Interviewer: A methionine in one of the target's loops sits against both CDR1 and CDR2 of the binder. The target is a DUF2262 domain-containing protein from Paenibacillus, possibly just one domain of it, and the binder is a nanobody.

Target sequence: MNNVEIQDEFWGMIVKDRDIDLYTCRKLLKGEEIEVAFMPDEDDLHEVIEYAKEIFSHLEENDMAFREYAADEVLNHCREYIVEGAVITKEELANRMWIESFSVGSGKSFDLSYNDDGICGNHIIMVFVDEQGEPCGVDIAG

Starting nanobody: QVQLQESGGGLVQPGGSLRLSCAASGTIFRSYYMGWYRQAPGKERELVASINMQDHTIYAESVEGRFTISRDNVKNTLYLQMNSLKPEDTAMYYCRDFSPRSWGQGTQVTVSS

The predicted pose of the binder on its target:
């Protein structure tokens, strides 16, 4: 019935779901509150949490490479989701994206969820990143 | 707020198949984990299947090999393909979004000859 709460020095309160292997918390990134999800599966939760700190630190400094990858993928392969009448360059789309959440799975895989200032309407742009840290796909969600 | 609506339930004979759908609507969100639960009369609600954002799936032992969970992120729709149905699969089936935590109202599945 009740979820388990875990206190972490960096992440604050982390909530574990009762039924599935899902841990969530909220954290301020550049003054904005984002959601972070940890899905360790068979990995040690501590390892996932520590890797998530590396991801967070990177996002604090610069996530432009991920935004540029996503913008390129959207403009080349997902153009049907761009609102009618919008004419936008890769640079313009990348510069209008901001992170809302990210999740870290097993094996150092992770994904980033970006708001795009309404360019794709009520959708959100997801970037999947492999265990080598390379963006490996984009999906439109929402 | 996410609103979940199940469909696709009904009456089916043993050995038959059904496909449940769960449409999610509301404000922009992403679902790191979704799943199907069921509740038979006089029993507690139990997890049947779950799927995360990376398409990792978990099934209850009683349905493994017969049920398949899947999703469409663009349409925010979750599916449960149920094959080789048995009378013990009779239950109200609920869709759940684990984050944010939301439940559907359920769709009845009845397996009877």
């Amino acid at each position: 019935m009740n979820n388990v709460e875990i206190q972490d020095e960096f992440w604050g309160m982390i909530v574990k779901d009762r039924d599935i292997d899902l841990y969530t918390c909220r954290k301020l990134l550049k003054g904005e509150e984002i959601e972070v999800a940890f899905m360790p599966d068979e990995d040690d939760l501590h390892e996932v949490i520590e890797y998530a700190k590396e991801i967070f630190s990177h996002l604090e400094e610069n996530d432009m490479a991920f935004r540029e990858y996503a913008a390129d993928e959207v403009l080349n392969h997902c153009r049907e989701y761009i609102v009618e009448g919008a004419v936008i360059t890769k640079e313009e789309l990348a510069n209008r994206m901001w992170i809302e959440s990210f999740s870290v799975g097993s094996g150092k895989s992770f994904d980033l969820s970006y708001n795009d200032d309404g360019i794709c309407g009520n959708h959100i742009i997801m970037v999947f990143v492999d265990e080598q840290g390379e963006p490996c796909g984009v999906d439109i969600a929402g | 707020q996410v609103q979940l609506q199940e469909s696709g339930g009904g009456l089916v004979q043993p050995g038959g198949s059904l496909r449940l759908s769960c449409a999610a609507s509301g404000t922009i969100f992403r679902s790191y984990y979704m799943g199907w639960y069921r509740q038979a009369p006089g029993k507690e609600r139990e997890l049947v299947a779950s799927i995360n954002m990376q398409d990792h799936t978990i099934y209850a032992e009683s349905v493994e090999g017969r049920f398949t969970i899947s999703r469409d992120n663009v349409k925010n729709t979750l599916y449960l393909q149920m094959n080789s149905l048995k009378p013990e699969d009779t239950a109200m089936y609920y869709c759940r979004d684990f984050s944010p935590r939301s439940w559907g109202q359920g769709t009845q599945v009845t397996v009877s000859s």

What surrounds that methionine?

Designer: Target Met39 borders a face of strands, with nonpolar residues such as Ala37, Ile124 and Met126 among acids such as Glu35 and Asp111. A nearby target loop carries Asp17, Asp19, Ile20 and Leu22. Numbering is sequential along each chain, with no antibody scheme. All structures and binding effects here are computed, not measured.

Interviewer: Each step swaps binder residues in the parent sequence, the best design so far. Would R101Y in CDR3 make binding worse or better?

Designer: Neither, by prediction, so the parent stays. Arg101 only grazes the target, whereas tyrosine packs against and hydrogen-bonds to target Asn3 and Asp17. Those added contacts bring no evident benefit.

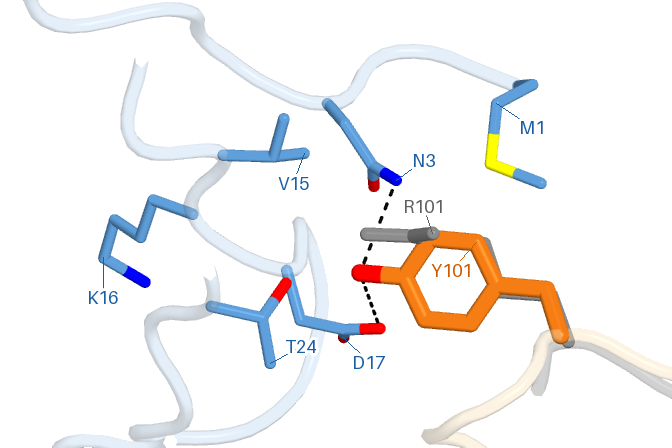
R101Y near target Asn3 and Asp17, with the old side chain gray, the new one orange and target residues blue. Each close-up shows one of several predicted models, with close polar atoms joined by dashes; the text follows the consensus of the predictions, so the two can differ.

Interviewer: Do Y32R and Y33R in CDR1 leave binding intact?

Designer: No, they impair predicted binding and are dropped. Tyr32 lies on target Ala37, Met39, Phe102 and Ser103, and Tyr33 on Ile20, Leu22 and Met39. Charged groups probably suit this largely nonpolar surface poorly, but the variant has no reliable placement to inspect.

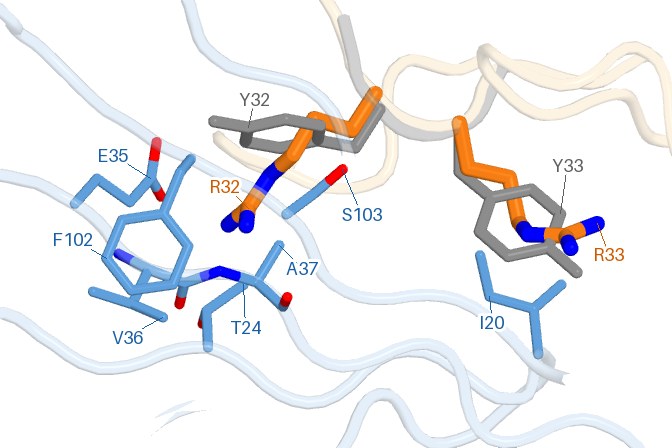
Y32R and Y33R laid onto the earlier pose, near target Ile20, Glu35 and Ala37.

Interviewer: Do Y32W, Y33R and F98Y improve the fit?

Designer: No, modelled binding worsens, so the parent stands. Both CDR1 tyrosines are replaced again, along with CDR3's Phe98, which rests on target Asp17 and Ile20. The new pose is too uncertain to single out a cause.

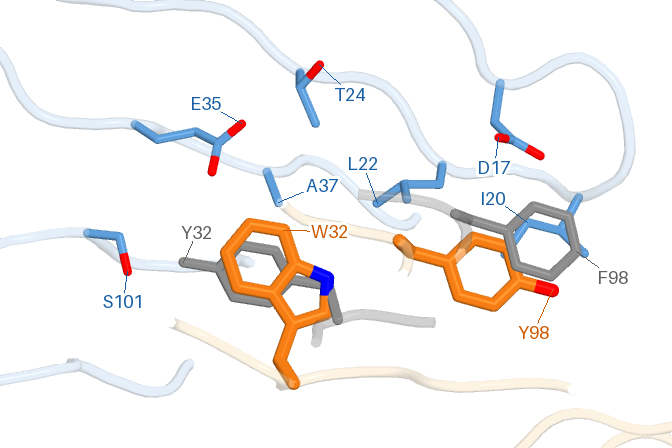
Y32W and F98Y near target Asp17, Ile20 and Ala37.

Interviewer: Would R30S with Y32P be worth keeping?

Designer: No, computed binding declines. The pair removes Arg30's salt bridge to target Glu35, Tyr32's ring and both residues' hydrogen bonds to target Ser101. Losing so much CDR1 contact may be the trouble, though no dependable pose emerges.

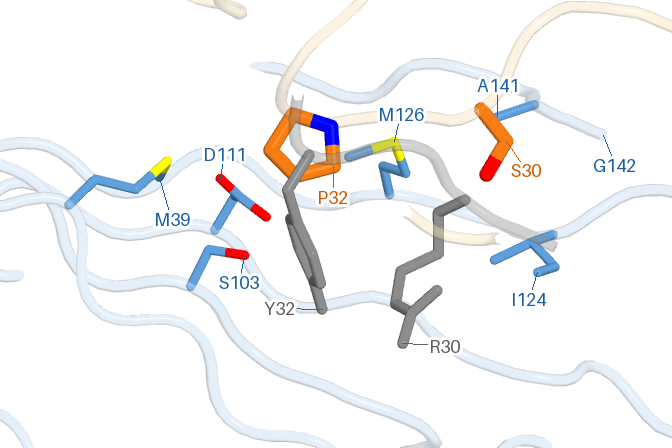
Y32P and R30S near target Met39, Ser103 and Ile124.

Interviewer: Do Y32F and R96S make a weaker binder?

Designer: No, a stronger one in the prediction, and both carry forward. Phe32 lacks the hydroxyl and the hydrogen bond to target Ser101, but packs against Glu35, Ala37, Ser101 and Ser103. In CDR3, Ser96 gives up arginine's salt bridges to target Asp17 and Asp19, while binder Arg30 gains one to target Glu100. Hydrophobic packing may outweigh the lost bonds, but neither swap is isolated.

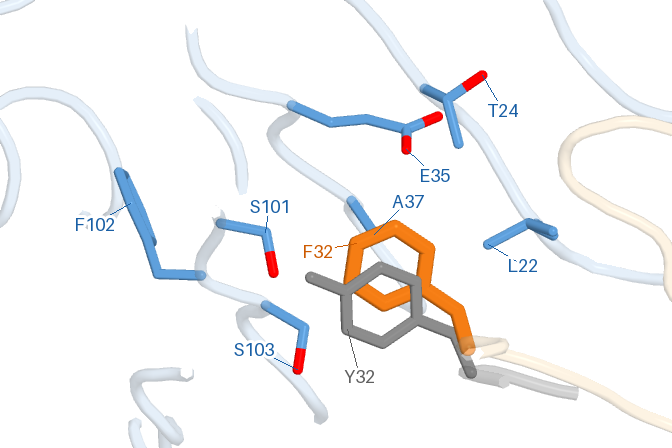
Y32F near target Glu35, Ala37, Ser101 and Ser103.

Interviewer: Should I worry about F32E with F98G, or welcome them?

Designer: Predicted binding is much worse, so they are discarded. Position 32 trades its ring for an acid where the parent touches target Glu35, and glycine has no side chain to cover target Ile20. Repulsion and lost packing are plausible, without a trustworthy pose to confirm either.

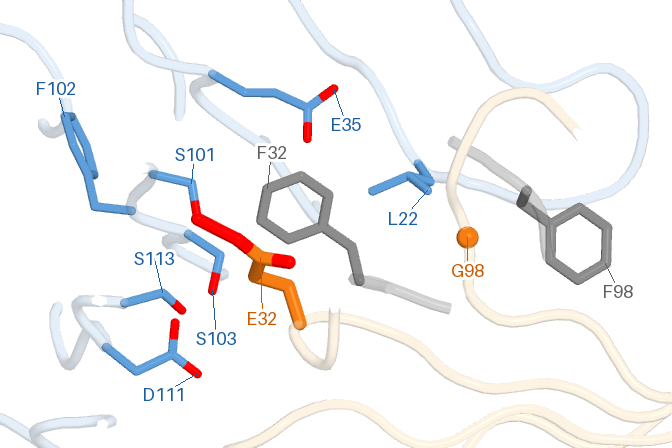
F32E and F98G near target Leu22, Glu35 and Ser101.

Interviewer: Would F32Y with S99V help or hurt?

Designer: Hurt, according to the model, and the parent stays. Tyr32 leaves target Glu35 and Ala37 for Met39 and Asp111. In CDR3, Val99 touches target Leu22 but cannot keep serine's hydrogen bond to Glu35. The binder shifts, and its framework Asn73 loses hydrogen bonds to target Asp139 and Gly142, so the cost may be spread across the interface.

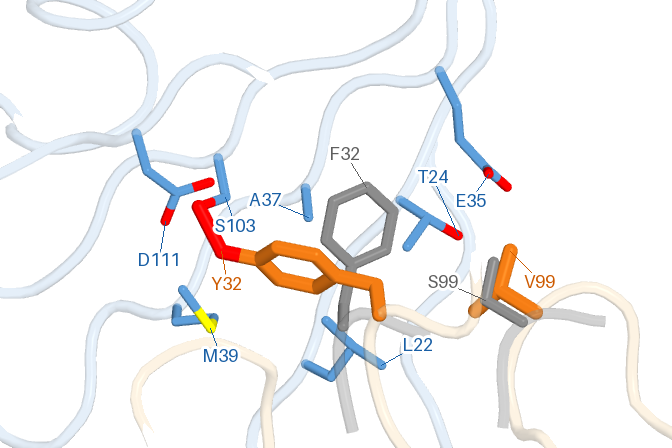
F32Y and S99V near target Leu22, Glu35, Met39 and Asp111.

Interviewer: Does Q54R in CDR2 preserve binding?

Designer: Yes, and it improves predicted binding, so it joins the parent. Gln54 only brushes the target at this point. Arginine forms a salt bridge with target Asp111, packs against Phe128 and hydrogen-bonds to the backbone of Phe110 and Val129. This swap comes alone and earns the credit, probably because its long, positive side chain reaches both the acid and the backbone.

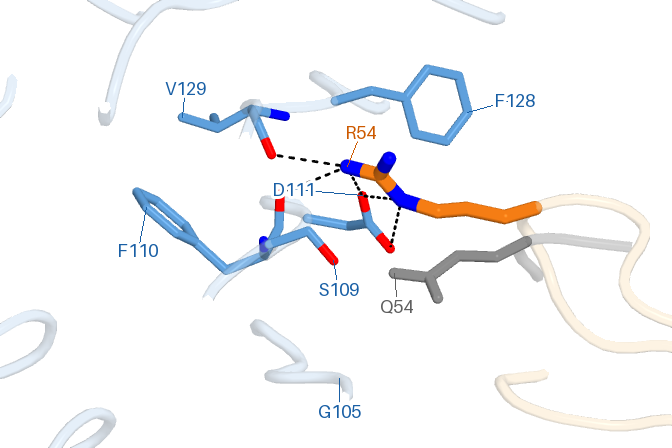
Q54R near target Phe110, Asp111, Phe128 and Val129.

Interviewer: Do M53I and H56K make the surfaces more complementary?

Designer: Yes, computed binding improves, and both stay. Ile53 keeps methionine's contact with target Met126 and adds Asp111. His56 has no lasting partner, whereas Lys56 forms a salt bridge with target Asp41. Binder Asn52 also settles against target Met39, although Arg54 loses its bond to Val129. Closer packing, the new charge pair or both could be responsible.

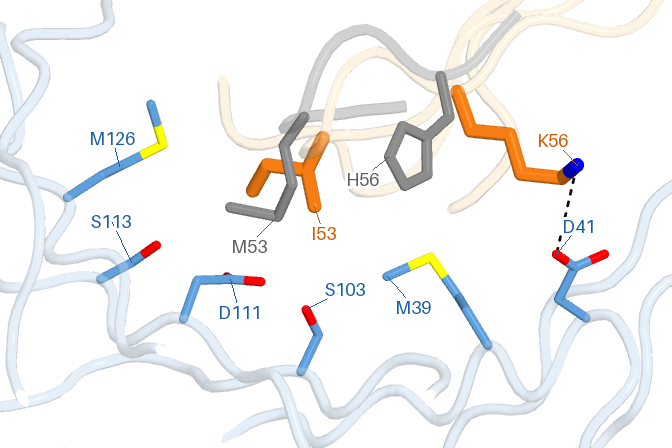
M53I and H56K near target Asp41, Asp111 and Met126.

Interviewer: Would I53D, R54Y and F98Y be worth adopting?

Designer: No, predicted binding falls. Asp53 gives up packing on target Met126 and puts negative charge beside Asp111. Tyr54 hydrogen-bonds to that target acid but cannot replace arginine's salt bridge, while Tyr98 keeps target Ile20 and adds Asp17. Binder Arg30 switches from target Glu100 to Asp111, yet the charge mismatch may still dominate.

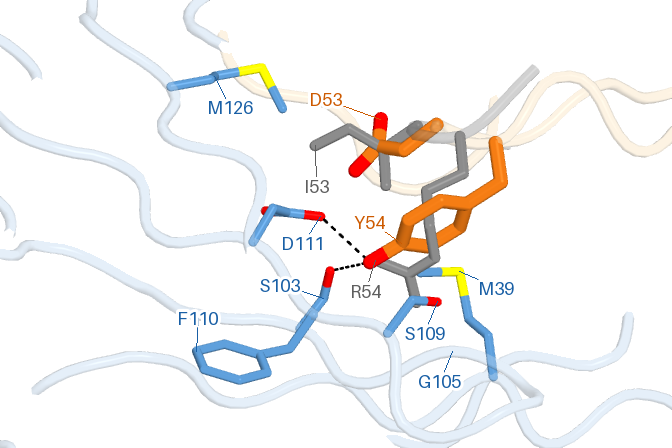
R54Y and I53D near target Ser103, Asp111 and Met126.

Interviewer: Do F29A, R30P and I58K weaken binding?

Designer: No, they strengthen it in the model, and all are kept. Position 29 hardly meets the target either way. Pro30 surrenders the salt bridge to target Glu100 but extends packing from Ile124 to Met126 and Ala141, a nonpolar patch that should suit its compact ring. Lys58 adds a salt bridge to target Asp41 where isoleucine has no stable contact. The gain belongs to the set.

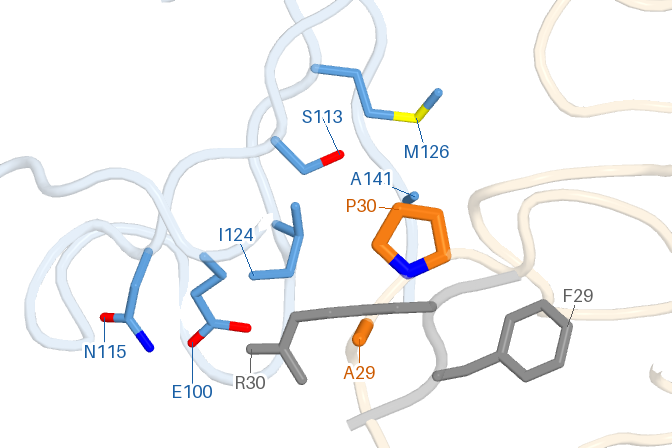
R30P and F29A near target Glu100, Ile124, Met126 and Ala141.

Interviewer: Are T57A and S99T cause for concern or for hope?

Designer: Neither, as predicted binding is about the same, and the parent stays. Position 57 has no consistent contact before or after. Thr99 loses the hydrogen bond to target Glu35 and just skims Leu22 and Thr24, suggesting that this bond is dispensable.

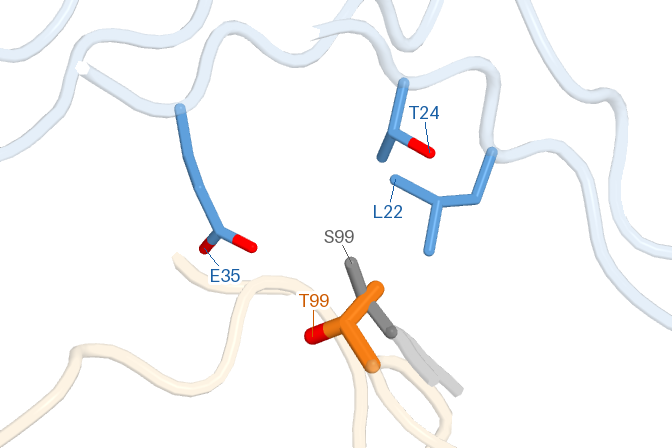
S99T near target Leu22, Thr24 and Glu35.

Interviewer: Would A29I, P30N and F98Y make things worse or better?

Designer: Worse, by computation, so none is kept. Ile29 finds no lasting partner, and polar Asn30 loses proline's hold on target Ile124, Met126 and Ala141. Tyr98 again adds target Asp17 to Ile20. Uncovering the nonpolar patch is the likeliest cost.

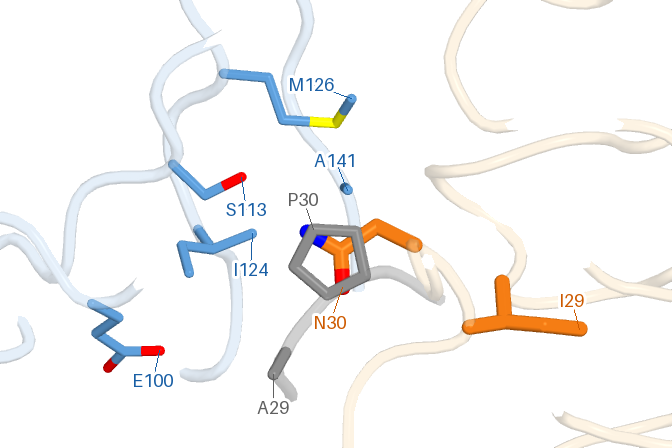
P30N and A29I near target Ile124, Met126 and Ala141.

Interviewer: Does binding survive N52F with F98W?

Designer: Predicted binding suffers badly, and the parent stands. Position 52 moves from target Met39 to Ile20, which Trp98 also touches while adding a hydrogen bond to Asp17. Meanwhile binder Pro30 loses target Met126, and binder Phe32 loses target Glu35 and Ala37. The larger rings may lever CDR1 out of place.

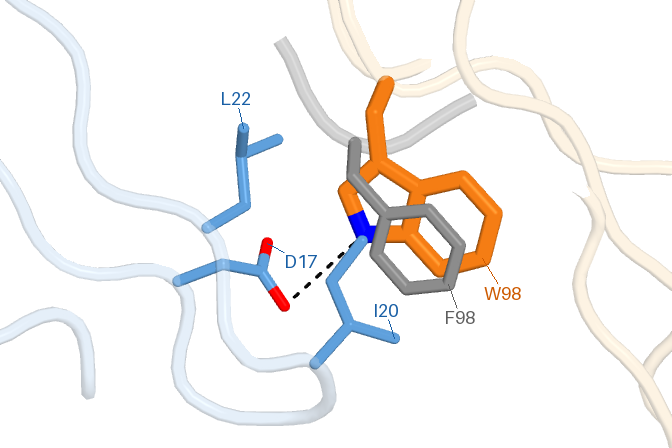
F98W near target Asp17, Ile20 and Leu22.

Interviewer: Do P30D, Y33D and I53L give a better match?

Designer: No, modelled binding worsens, and they are set aside. Asp30 scarcely reaches target Ile124, and Asp33 keeps Ile20 but loses Leu22 and Met39. Leu53 retains target Met126 without Met39 or Asp111. Packing thins at every swapped position, and acids are probably poor partners for these nonpolar residues.

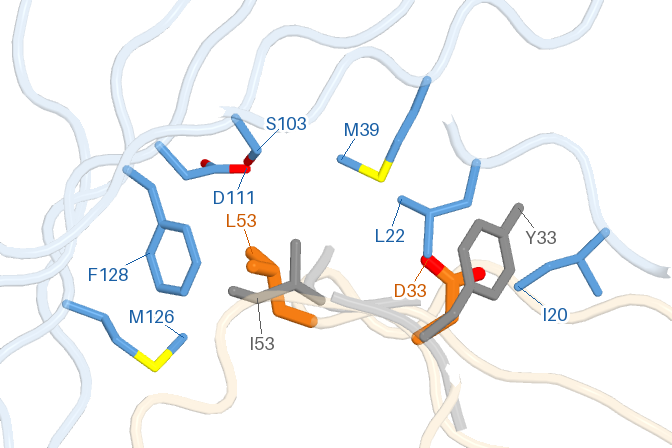
I53L and Y33D near target Ile20, Leu22, Met39 and Met126.

Interviewer: Would I28Y, F32Y and Y33L deserve a place?

Designer: No, computed binding drops sharply. Tyr28 keeps target Ile124 but loses Asn122. Tyr32 gains hydrogen bonds to target Ser101 and the Phe102 backbone while losing Leu22 and Glu35. Leu33 no longer reaches target Met39, and neither does binder Asn52. The new bonds apparently cannot repay the lost packing.

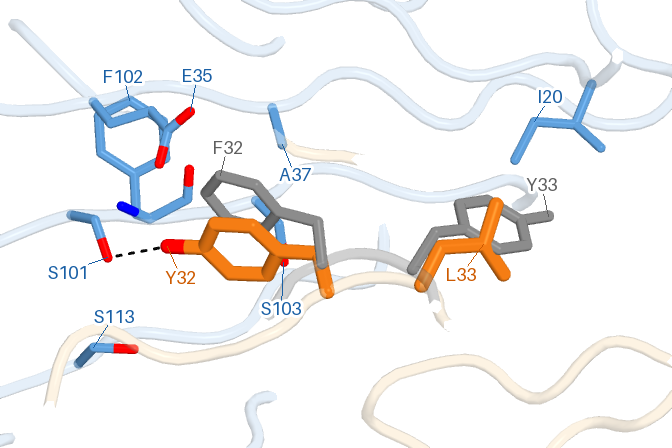
F32Y and Y33L near target Ile20, Ala37, Ser101 and Phe102.

Interviewer: Do F98E, S99G and R101E make the binder weaker?

Designer: Yes, far weaker in the prediction, so they go. Glu98 leaves target Ile20 for Leu22 and sits near the like-charged Glu35, to which Gly99 cannot offer serine's hydrogen bond. In this parent, Arg101 forms salt bridges with target Asp17 and Asp19, and glutamate loses both. An acidic CDR3 seems ill-suited to this acidic region.

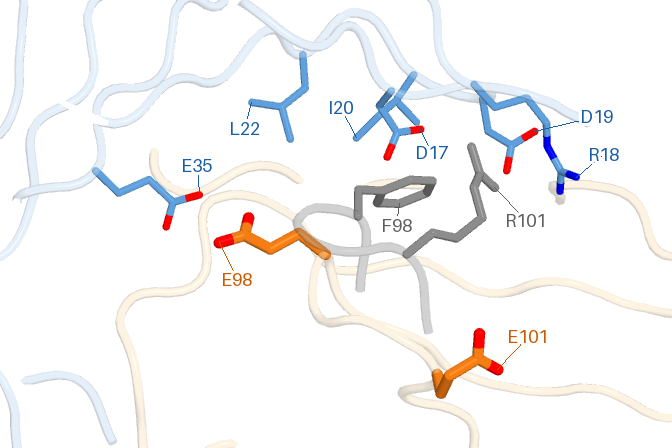
F98E and R101E near target Asp17, Asp19, Ile20 and Glu35.

Interviewer: Should Y33F with I53W worry me or please me?

Designer: Predicted binding is much worse, and neither is adopted. Phe33 keeps tyrosine's contacts with target Ile20, Leu22 and Met39. Trp53 loses target Met39 but adds hydrogen bonds to Ser103 and Asp111. Binder Asn52 also loses target Met39, and framework Val74 loses target Ile140. Tryptophan's bulk may disturb the fit, but the contacts do not explain so large a drop.

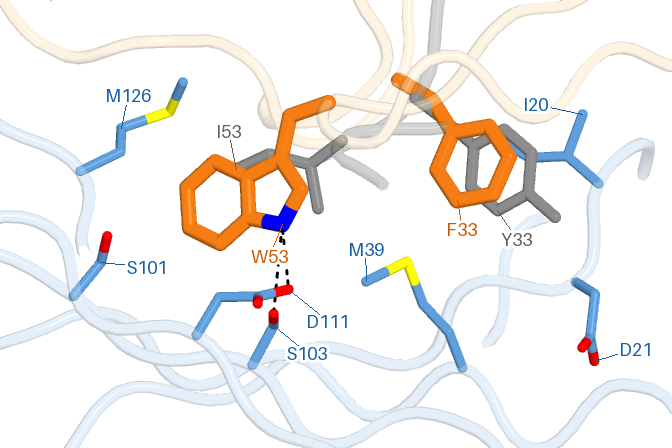
I53W and Y33F near target Ile20, Met39, Ser103 and Asp111.

Interviewer: Which design comes out best overall?

Designer: The one carrying F29A, R30P, Y32F, M53I, Q54R, H56K, I58K and R96S. Its predicted binding is far better than the start's, and its interface is modelled with confidence.

Final nanobody: QVQLQESGGGLVQPGGSLRLSCAASGTIAPSFYMGWYRQAPGKERELVASINIRDKTKYAESVEGRFTISRDNVKNTLYLQMNSLKPEDTAMYYCSDFSPRSWGQGTQVTVSS

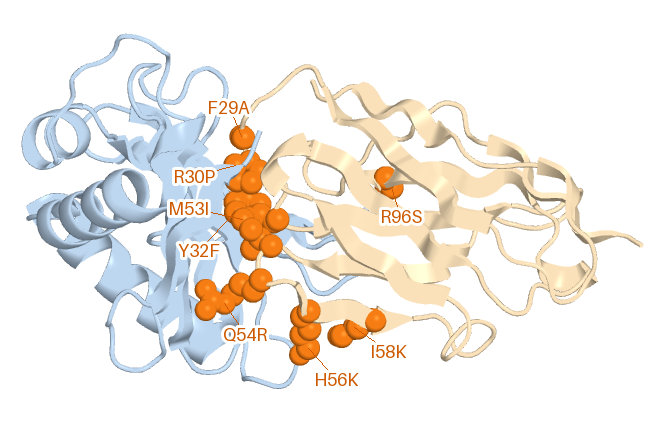
The final complex, with the target pale blue, the binder pale orange and side chains that differ from the start as orange spheres.

Interviewer: So what does this target want from a binder?

Designer: The predictions favor close nonpolar packing flanked by positive charges. Binder Ile28 and Pro30 cover the patch around target Ile124, and Phe32 lies across target Leu22, Glu35 and Ala37. Binder Tyr33 and Phe98 supply rings for target Ile20, while Tyr33, the small Asn52 and the branched Ile53 surround target Met39. The framework contributes too, with Tyr37 on target Asp19, and Asn73, Val74 and Asn76 against the target's C-terminal end.

For charge, they favor binder Arg54 at target Asp111, the only gain traced to a single swap, with Lys56 and Lys58 at target Asp41 and Arg101 at target Asp17 and Asp19. Not every salt bridge needs saving, since designs improve while losing those of binder Arg30 and Arg96.

They disfavor acids at binder positions 30, 32, 33, 53, 98 and 101, bulky rings at 52 and 53, and trading packing for extra hydrogen bonds. Those warnings come from combined swaps, so each is an inference about its position.